# Designing a minibinder against PTS mannose transporter subunit IID

The target was PTS mannose transporter subunit IID from Propionibacteriaceae, possibly a single domain of it: MTHLVIATHAHLADALRDAAGMLLGDVQGVSAVNFVPGQTVAELIAQYTQIVEDTPDTEVLFLVDLFGGSPYNAAVQFIAGRTGFDVVSGVNLPMLLETLIKRMRGVGLVDLVDVAEQGGSSGIRTYHEALARISSAEADADDDESF

The starting design was a 94-residue minibinder: DLAGNDPAAVEYDLRVLLRAYRRFRLSDDDFVDLALRVIIARRANGGPVEIDEDGRVIPASPSAAGSGYRYQLRSASDALALARSFLEAARRLR

The two are predicted to dock like this:
Amino acid sequence: MTHLVIATHAHLADALRDAAGMLLGDVQGVSAVNFVPGQTVAELIAQYTQIVEDTPDTEVLFLVDLFGGSPYNAAVQFIAGRTGFDVVSGVNLPMLLETLIKRMRGVGLVDLVDVAEQGGSSGIRTYHEALARISSAEADADDDESF
Amino acid sequence: DLAGNDPAAVEYDLRVLLRAYRRFRLSDDDFVDLALRVIIARRANGGPVEIDEDGRVIPASPSAAGSGYRYQLRSASDALALARSFLEAARRLR
């Protein structure tokens, strides 16, 4: 089972893990790393090191907030020259939930990277697009009321 | 186990899932993934959901049966067990 590390500025990592727990129930194999004022890239790398040492023989996917931010740079520096690791930036709740769904079915690291990217982007919708689709789906539902 | 949940919500969500199963010719694995998305969306919305022409889960009218019900989940394994229970029910009706 691929271990997930959510690493973000401020307490967003904890909040994302909490929200996933609210929607899916308690979730295993997810670490949250908050990068708060006064912390350094070296401290982030130390936390990543500890998490990976606590998950031996396990692939690890980093979900970070900003491309090029300190959580991202620490993750890229940590995984340089190693196999069984990857990093996806732009973490949001749809990304996390889709990644968790596919991981529960045994999808491995390489495919989870694509899942995270697609889940994060496809979870972004505008109101006008959503409204048209709701009206169409309700019409189809009425046709299958006998069941 | 479906029996421990609101029967109106279960019946509605099973109908939604069956339509998608047939329309998109889902594998059993893809059905389970979709069922998980429906369960999550009902917990997020507190109301019924539908599946659009692209296979995405979207909100439905709040007047639909089982409005206000959120599935009770303690763990991700409970969510998966519930999704698999939907699959077993759908296989009998397919």
């Amino acid at each position: 089972m691929t271990h997930l590390v959510i690493a973000t500025h401020a307490h967003l990592a904890d909040a994302l893990r909490d929200a996933a727990g609210m929607l899916l129930g308690d979730v295993q194999g997810v670490s949250a790393v908050n990068f708060v004022p006064g912390q350094t890239v070296a401290e982030l790398i130390a936390q990543y090191t500890q998490i990976v040492e606590d998950t031996p023989d396990t692939e690890v996917l980093f979900l970070v907030d900003l491309f090029g931010g300190s959580p991202y740079n620490a993750a890229v520096q940590f995984i340089a020259g190693r196999t069984g690791f990857d990093v996806v930036s732009g973490v949001n709740l749809p990304m996390l939930l889709e990644t968790l769904i596919k991981r529960m079915r045994g999808v491995g690291l390489v495919d989870l990277v694509d899942v995270a990217e697609q889940g994060g982007s496809s979870g972004i919708r505008t109101y006008h697009e959503a409204l048209a689709r709701i009206s169409s789906a309700e019409a189809d539902a009425d046709d299958d009321e006998s069941f | 186990d479906l029996a421990g949940n609101d029967p109106a919500a279960v019946e509605y969500d099973l109908r939604v899932l069956l339509r998608a199963y047939r329309r998109f010719r889902l594998s059993d694995d893809d059905f389970v993934d979709l069922a998980l998305r429906v369960i999550i969306a009902r917990r997020a919305n507190g109301g019924p959901v539908e599946i659009d022409e692209d296979g995405r889960v979207i909100p439905a009218s709040p007047s639909a049966a089982g409005s206000g019900y959120r599935y009770q989940l303690r763990s991700a394994s409970d969510a998966l067990a519930l999704a698999r229970s939907f699959l077993e029910a759908a296989r009998r009706l397919r």

The target site combined hydrophobic residues (L23, L24, I101, M104), basic residues (K102, R103, R105), a loop around D26, and a C-terminal stretch from R125 to F147. All structures here were modeled, and every effect on binding is a prediction drawn from them. Each round tested one binder mutation on the template, the best design up to that point.

## Round 1: R43P

Under R to P at position 43, predicted binding to the target was far worse. In the binder's second helix, R43 had rested against target L23 and hydrogen-bonded to the backbone of M22 and L23. The variant could not be placed reliably on the target. Proline cannot donate those bonds and may also have distorted the helix. The template was kept.

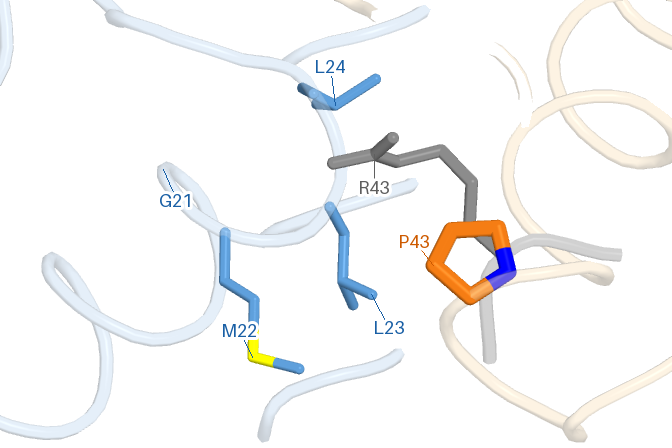
R43P near target M22 and L23, with the old side chain gray, the new one orange and target residues blue. Throughout, dashed lines are the polar contacts of just the one model drawn; some don't hold up in repeat predictions, and the text doesn't count them.

## Round 2: A79V

Scoring of A to V at position 79 placed it below the template in predicted binding. In the third helix, A79 had only grazed target L24. Valine met L24 more fully, but binder D29, D33 and I40 lost packing against target R105, I101 and L23, respectively, and binder R84 approached the like-charged R105. The added bulk probably shifted the neighboring helix, and the mutation was dropped.

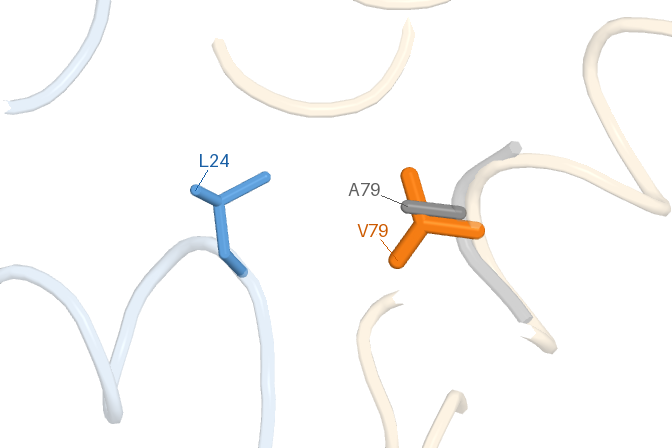
A79V beside target L24.

## Round 3: S75T

Here S to T at position 75 raised predicted binding. Both side chains, in the loop before the third helix, only brushed target L24, G25 and D26, while binder L73 lost its contact with L24. These contacts did not explain the gain, although branched threonine may have steadied the loop. T75 entered the template.

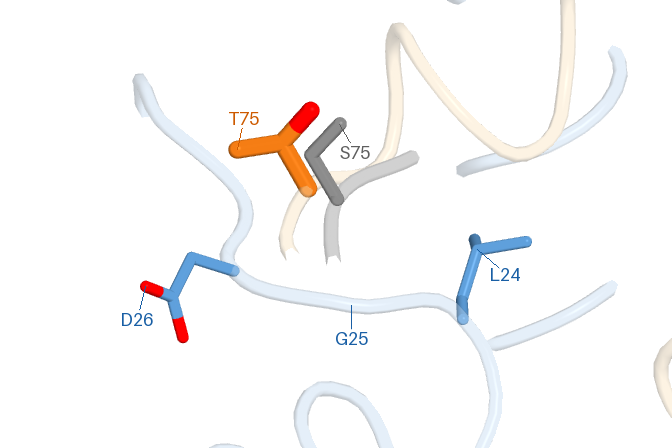
S75T beside target L24, G25 and D26.

## Round 4: L36K

Under L to K at position 36, modeled binding was far worse. L36, in the second helix, had lain against target I101 and M104, and with lysine no dependable complex emerged. Burying a positive charge on a hydrophobic patch bordered by basic residues was probably too costly. Leucine stayed.

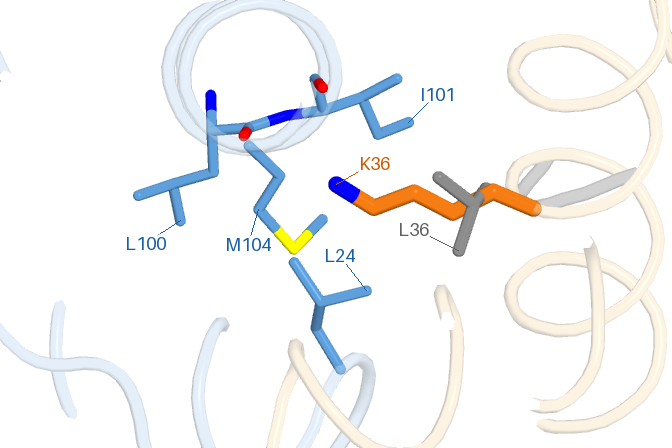
L36K laid onto the earlier design's pose, near target I101 and M104.

## Round 5: A76E

Scoring of A to E at position 76 put its predicted binding above the template's. In the third helix, A76 had made backbone-to-backbone hydrogen bonds with target L24 and D26. Glutamate kept these, lay against V27 and M104, hydrogen-bonded to the Q28 backbone and formed a salt bridge with R103. Binder V32, L73 and L80 also gained contact with target R105, L24 and M104, respectively.

The longer side chain seemed to suit both parts of this surface, with its methylene groups against nonpolar residues and its carboxylate near a positive charge. The template now carried T75 and E76.

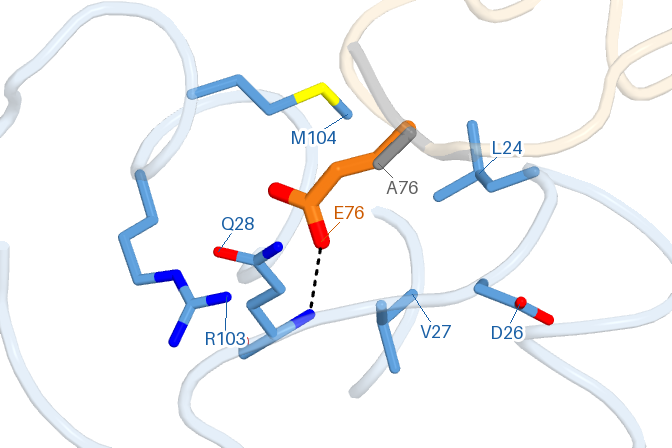
A76E among target L24, D26, V27, Q28, R103 and M104.

## Round 6: R43Y

Here Y in place of R at position 43 lowered predicted binding sharply. Tyrosine lay against target M22 and L23 but lost arginine's hydrogen bonds to their backbone. Since it is less disruptive to a helix than proline, the two results together suggested that those bonds mattered and that packing could not replace them. R43 was retained.

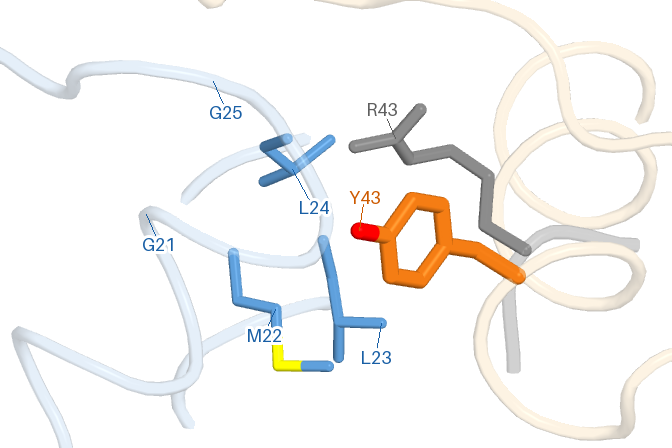
R43Y beside target M22, L23 and L24.

## Round 7: I40T

Under I to T at position 40, computed binding was worse. From the second helix, I40 had bridged target L23, L24, L97 and I101, whereas threonine reached only L23 and L24. The smaller, polar side chain probably left this hydrophobic patch underfilled, and the template kept isoleucine.

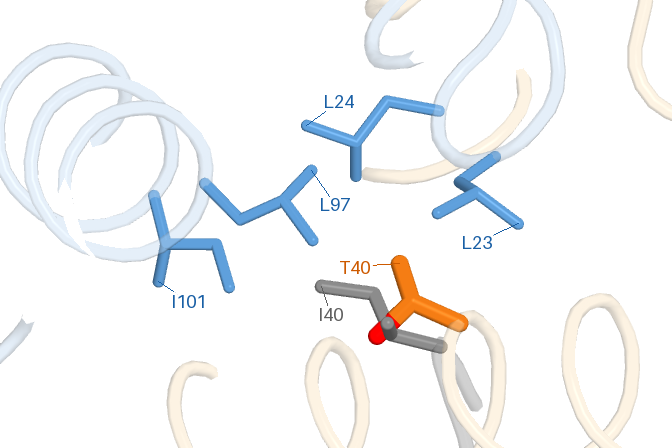
I40T among target L23, L24, L97 and I101.

## Round 8: A79V

Scoring of A to V at position 79, now alongside T75 and E76, placed it far below the template in predicted binding. Valine again pressed more closely on target L24, while binder I40, L73 and L80 lost contact with target L97, L24 and M104, respectively. In both backgrounds, one local gain came with losses nearby, suggesting that alanine let the surrounding residues settle against the target. A79 remained.

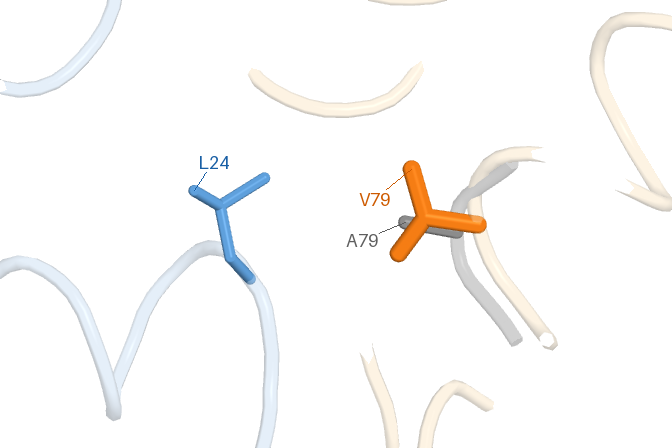
A79V next to target L24.

## Round 9: D33N

Here D to N at position 33 lowered predicted binding. D33, in the second helix, had formed salt bridges with target K102 and R105. Asparagine still touched both, as well as I101, but offered only a hydrogen bond to R105. Binder D29, I40 and L80 also lost contacts, and binder R84 neared target R105. Because the two side chains are similar in shape, the missing charge was the likely cause. Aspartate was kept.

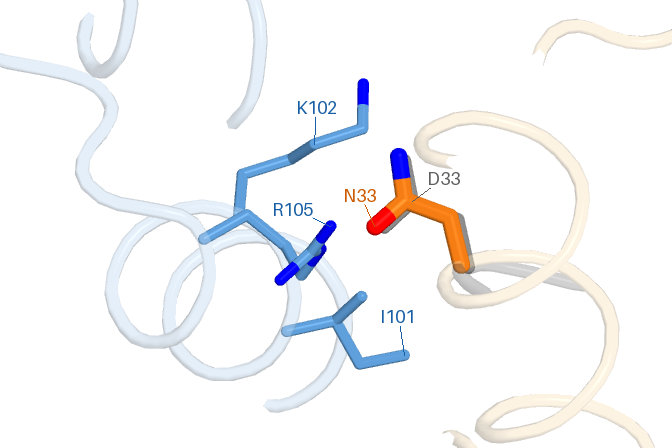
D33N beside target I101, K102 and R105.

## Round 10: E50H

Under E to H at position 50, predicted binding was essentially unaffected. In the first strand, both residues rested against target A137. Glutamate had no salt bridge to lose, which may explain the tolerance. The template was unchanged.

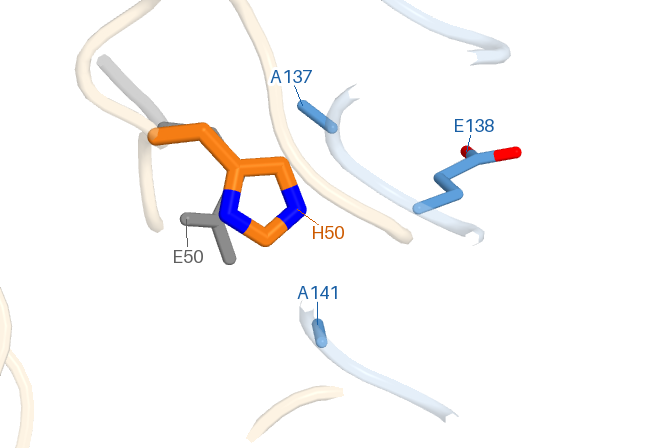
E50H near target A137, E138 and A141.

## Round 11: I58V

Scoring of I to V at position 58 left predicted binding about level with the template. In the second strand, I58 had contacted target R133 and I134. The shorter valine merely skimmed R125, and binder R56 lost its packing against that residue. These contacts apparently contributed little, but with no gain I58 stayed.

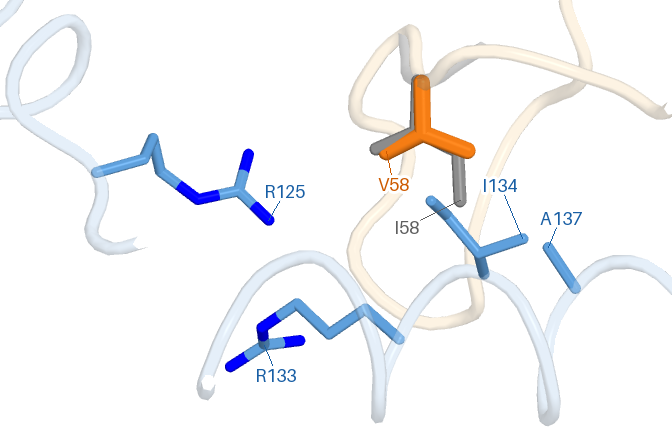
I58V near target R125, R133, I134 and A137.

## Round 12: V57Y

Here V to Y at position 57 reduced modeled binding. V57, also in the second strand, had scarcely reached target R125. The variant hydrogen-bonded to R125 through its own backbone, while binder R37 lost packing against target E98. The contacts gave no clear explanation, though the large ring may have disturbed the binder's fold. Valine was retained.

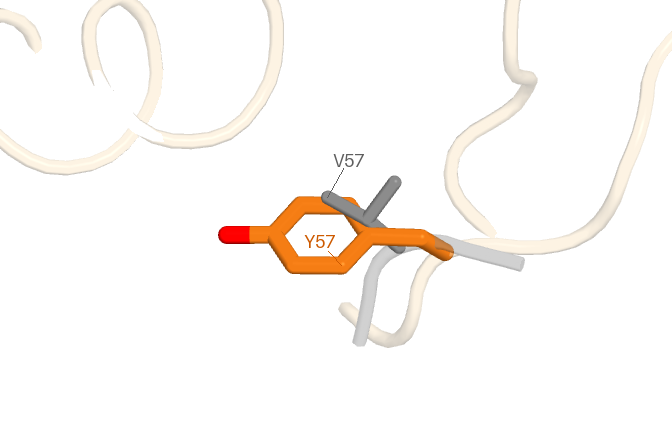
V57Y, with no target residue close enough to be drawn.

## Round 13: P59E

Under P to E at position 59, expected binding was about the same. In the second strand, P59 had rested on target I134, whereas glutamate found no lasting partner. Binder E53 gained a hydrogen bond to target S136 but approached the like-charged D140. These changes may have been minor or may have canceled, and P59 stayed.

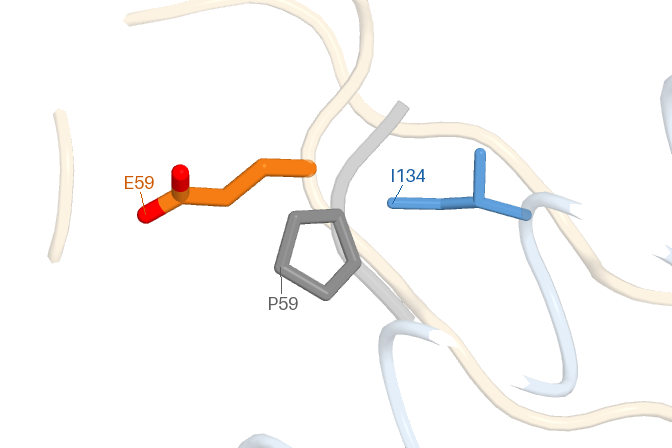
P59E beside target I134.

## Round 14: R15Q

Scoring of R to Q at position 15 placed it roughly level with the template in predicted binding. In the first helix, R15 had lain against target F147. Glutamine made no persistent contact, and binder I58 slipped away from target R133 and I134. F147 is the target's last residue and may be too mobile to anchor the binder firmly. The mutation was not adopted.

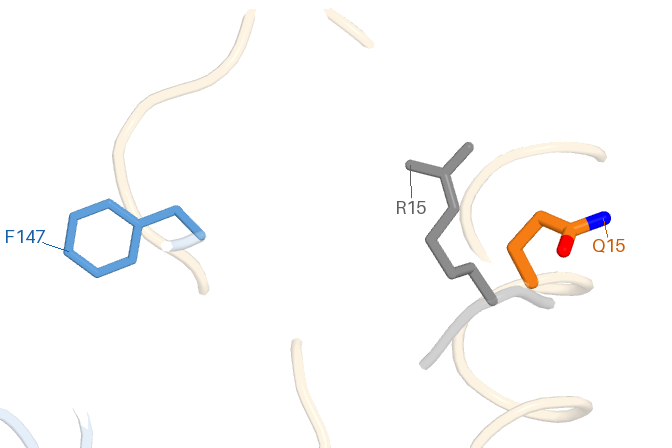
R15Q near target F147.

## Round 15: A44I

Here A to I at position 44 lowered predicted binding. Both residues made only glancing contact with target L23, while binder I40, one turn away in the second helix, lost contact with target L97. The extra bulk gained no packing and may have nudged that helix out of place. Alanine was kept.

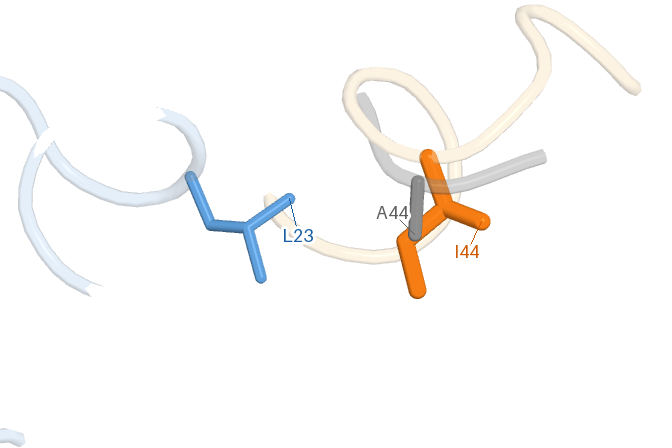
A44I beside target L23.

## The resulting design

The best design carried S75T and A76E. Its predicted binding was far better than that of the starting design, and its interface was modeled with confidence.

Final sequence: DLAGNDPAAVEYDLRVLLRAYRRFRLSDDDFVDLALRVIIARRANGGPVEIDEDGRVIPASPSAAGSGYRYQLRTESDALALARSFLEAARRLR

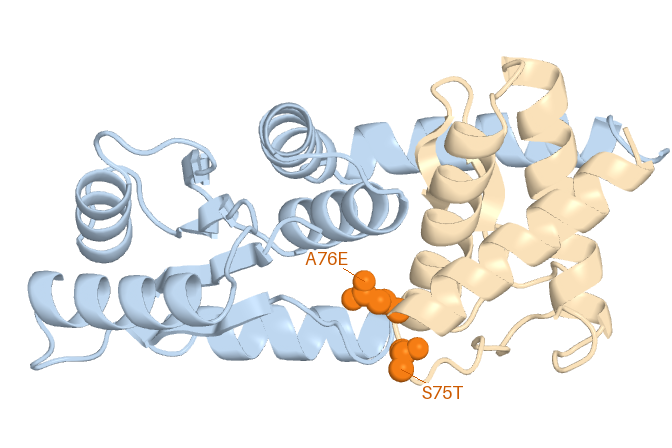
The whole final complex, with the target pale blue, the binder pale orange and the side chains that differ from the start as orange spheres.

## What the target wants from a binder

The predictions favored an interface carried by the binder's second helix and the start of its third. Hydrophobic L36 and I40 covered the patch formed by target L23, L24, L97, I101 and M104. Acidic side chains suited its basic rim, with binder D33 pairing with K102 and R105, and E76 with R103. Binder R43 supplied hydrogen bonds to the backbone of target M22 and L23. Threonine was preferred to serine at position 75, for reasons that remained unclear.

The predictions disfavored a charged or polar residue on the hydrophobic patch, removal of the charge at position 33, and proline or tyrosine at position 43. They also favored keeping alanine at positions 44 and 79 and avoiding tyrosine at 57. Positions 15, 50, 58 and 59, facing the target's C-terminal stretch, tolerated the mutations tried but gained nothing from them.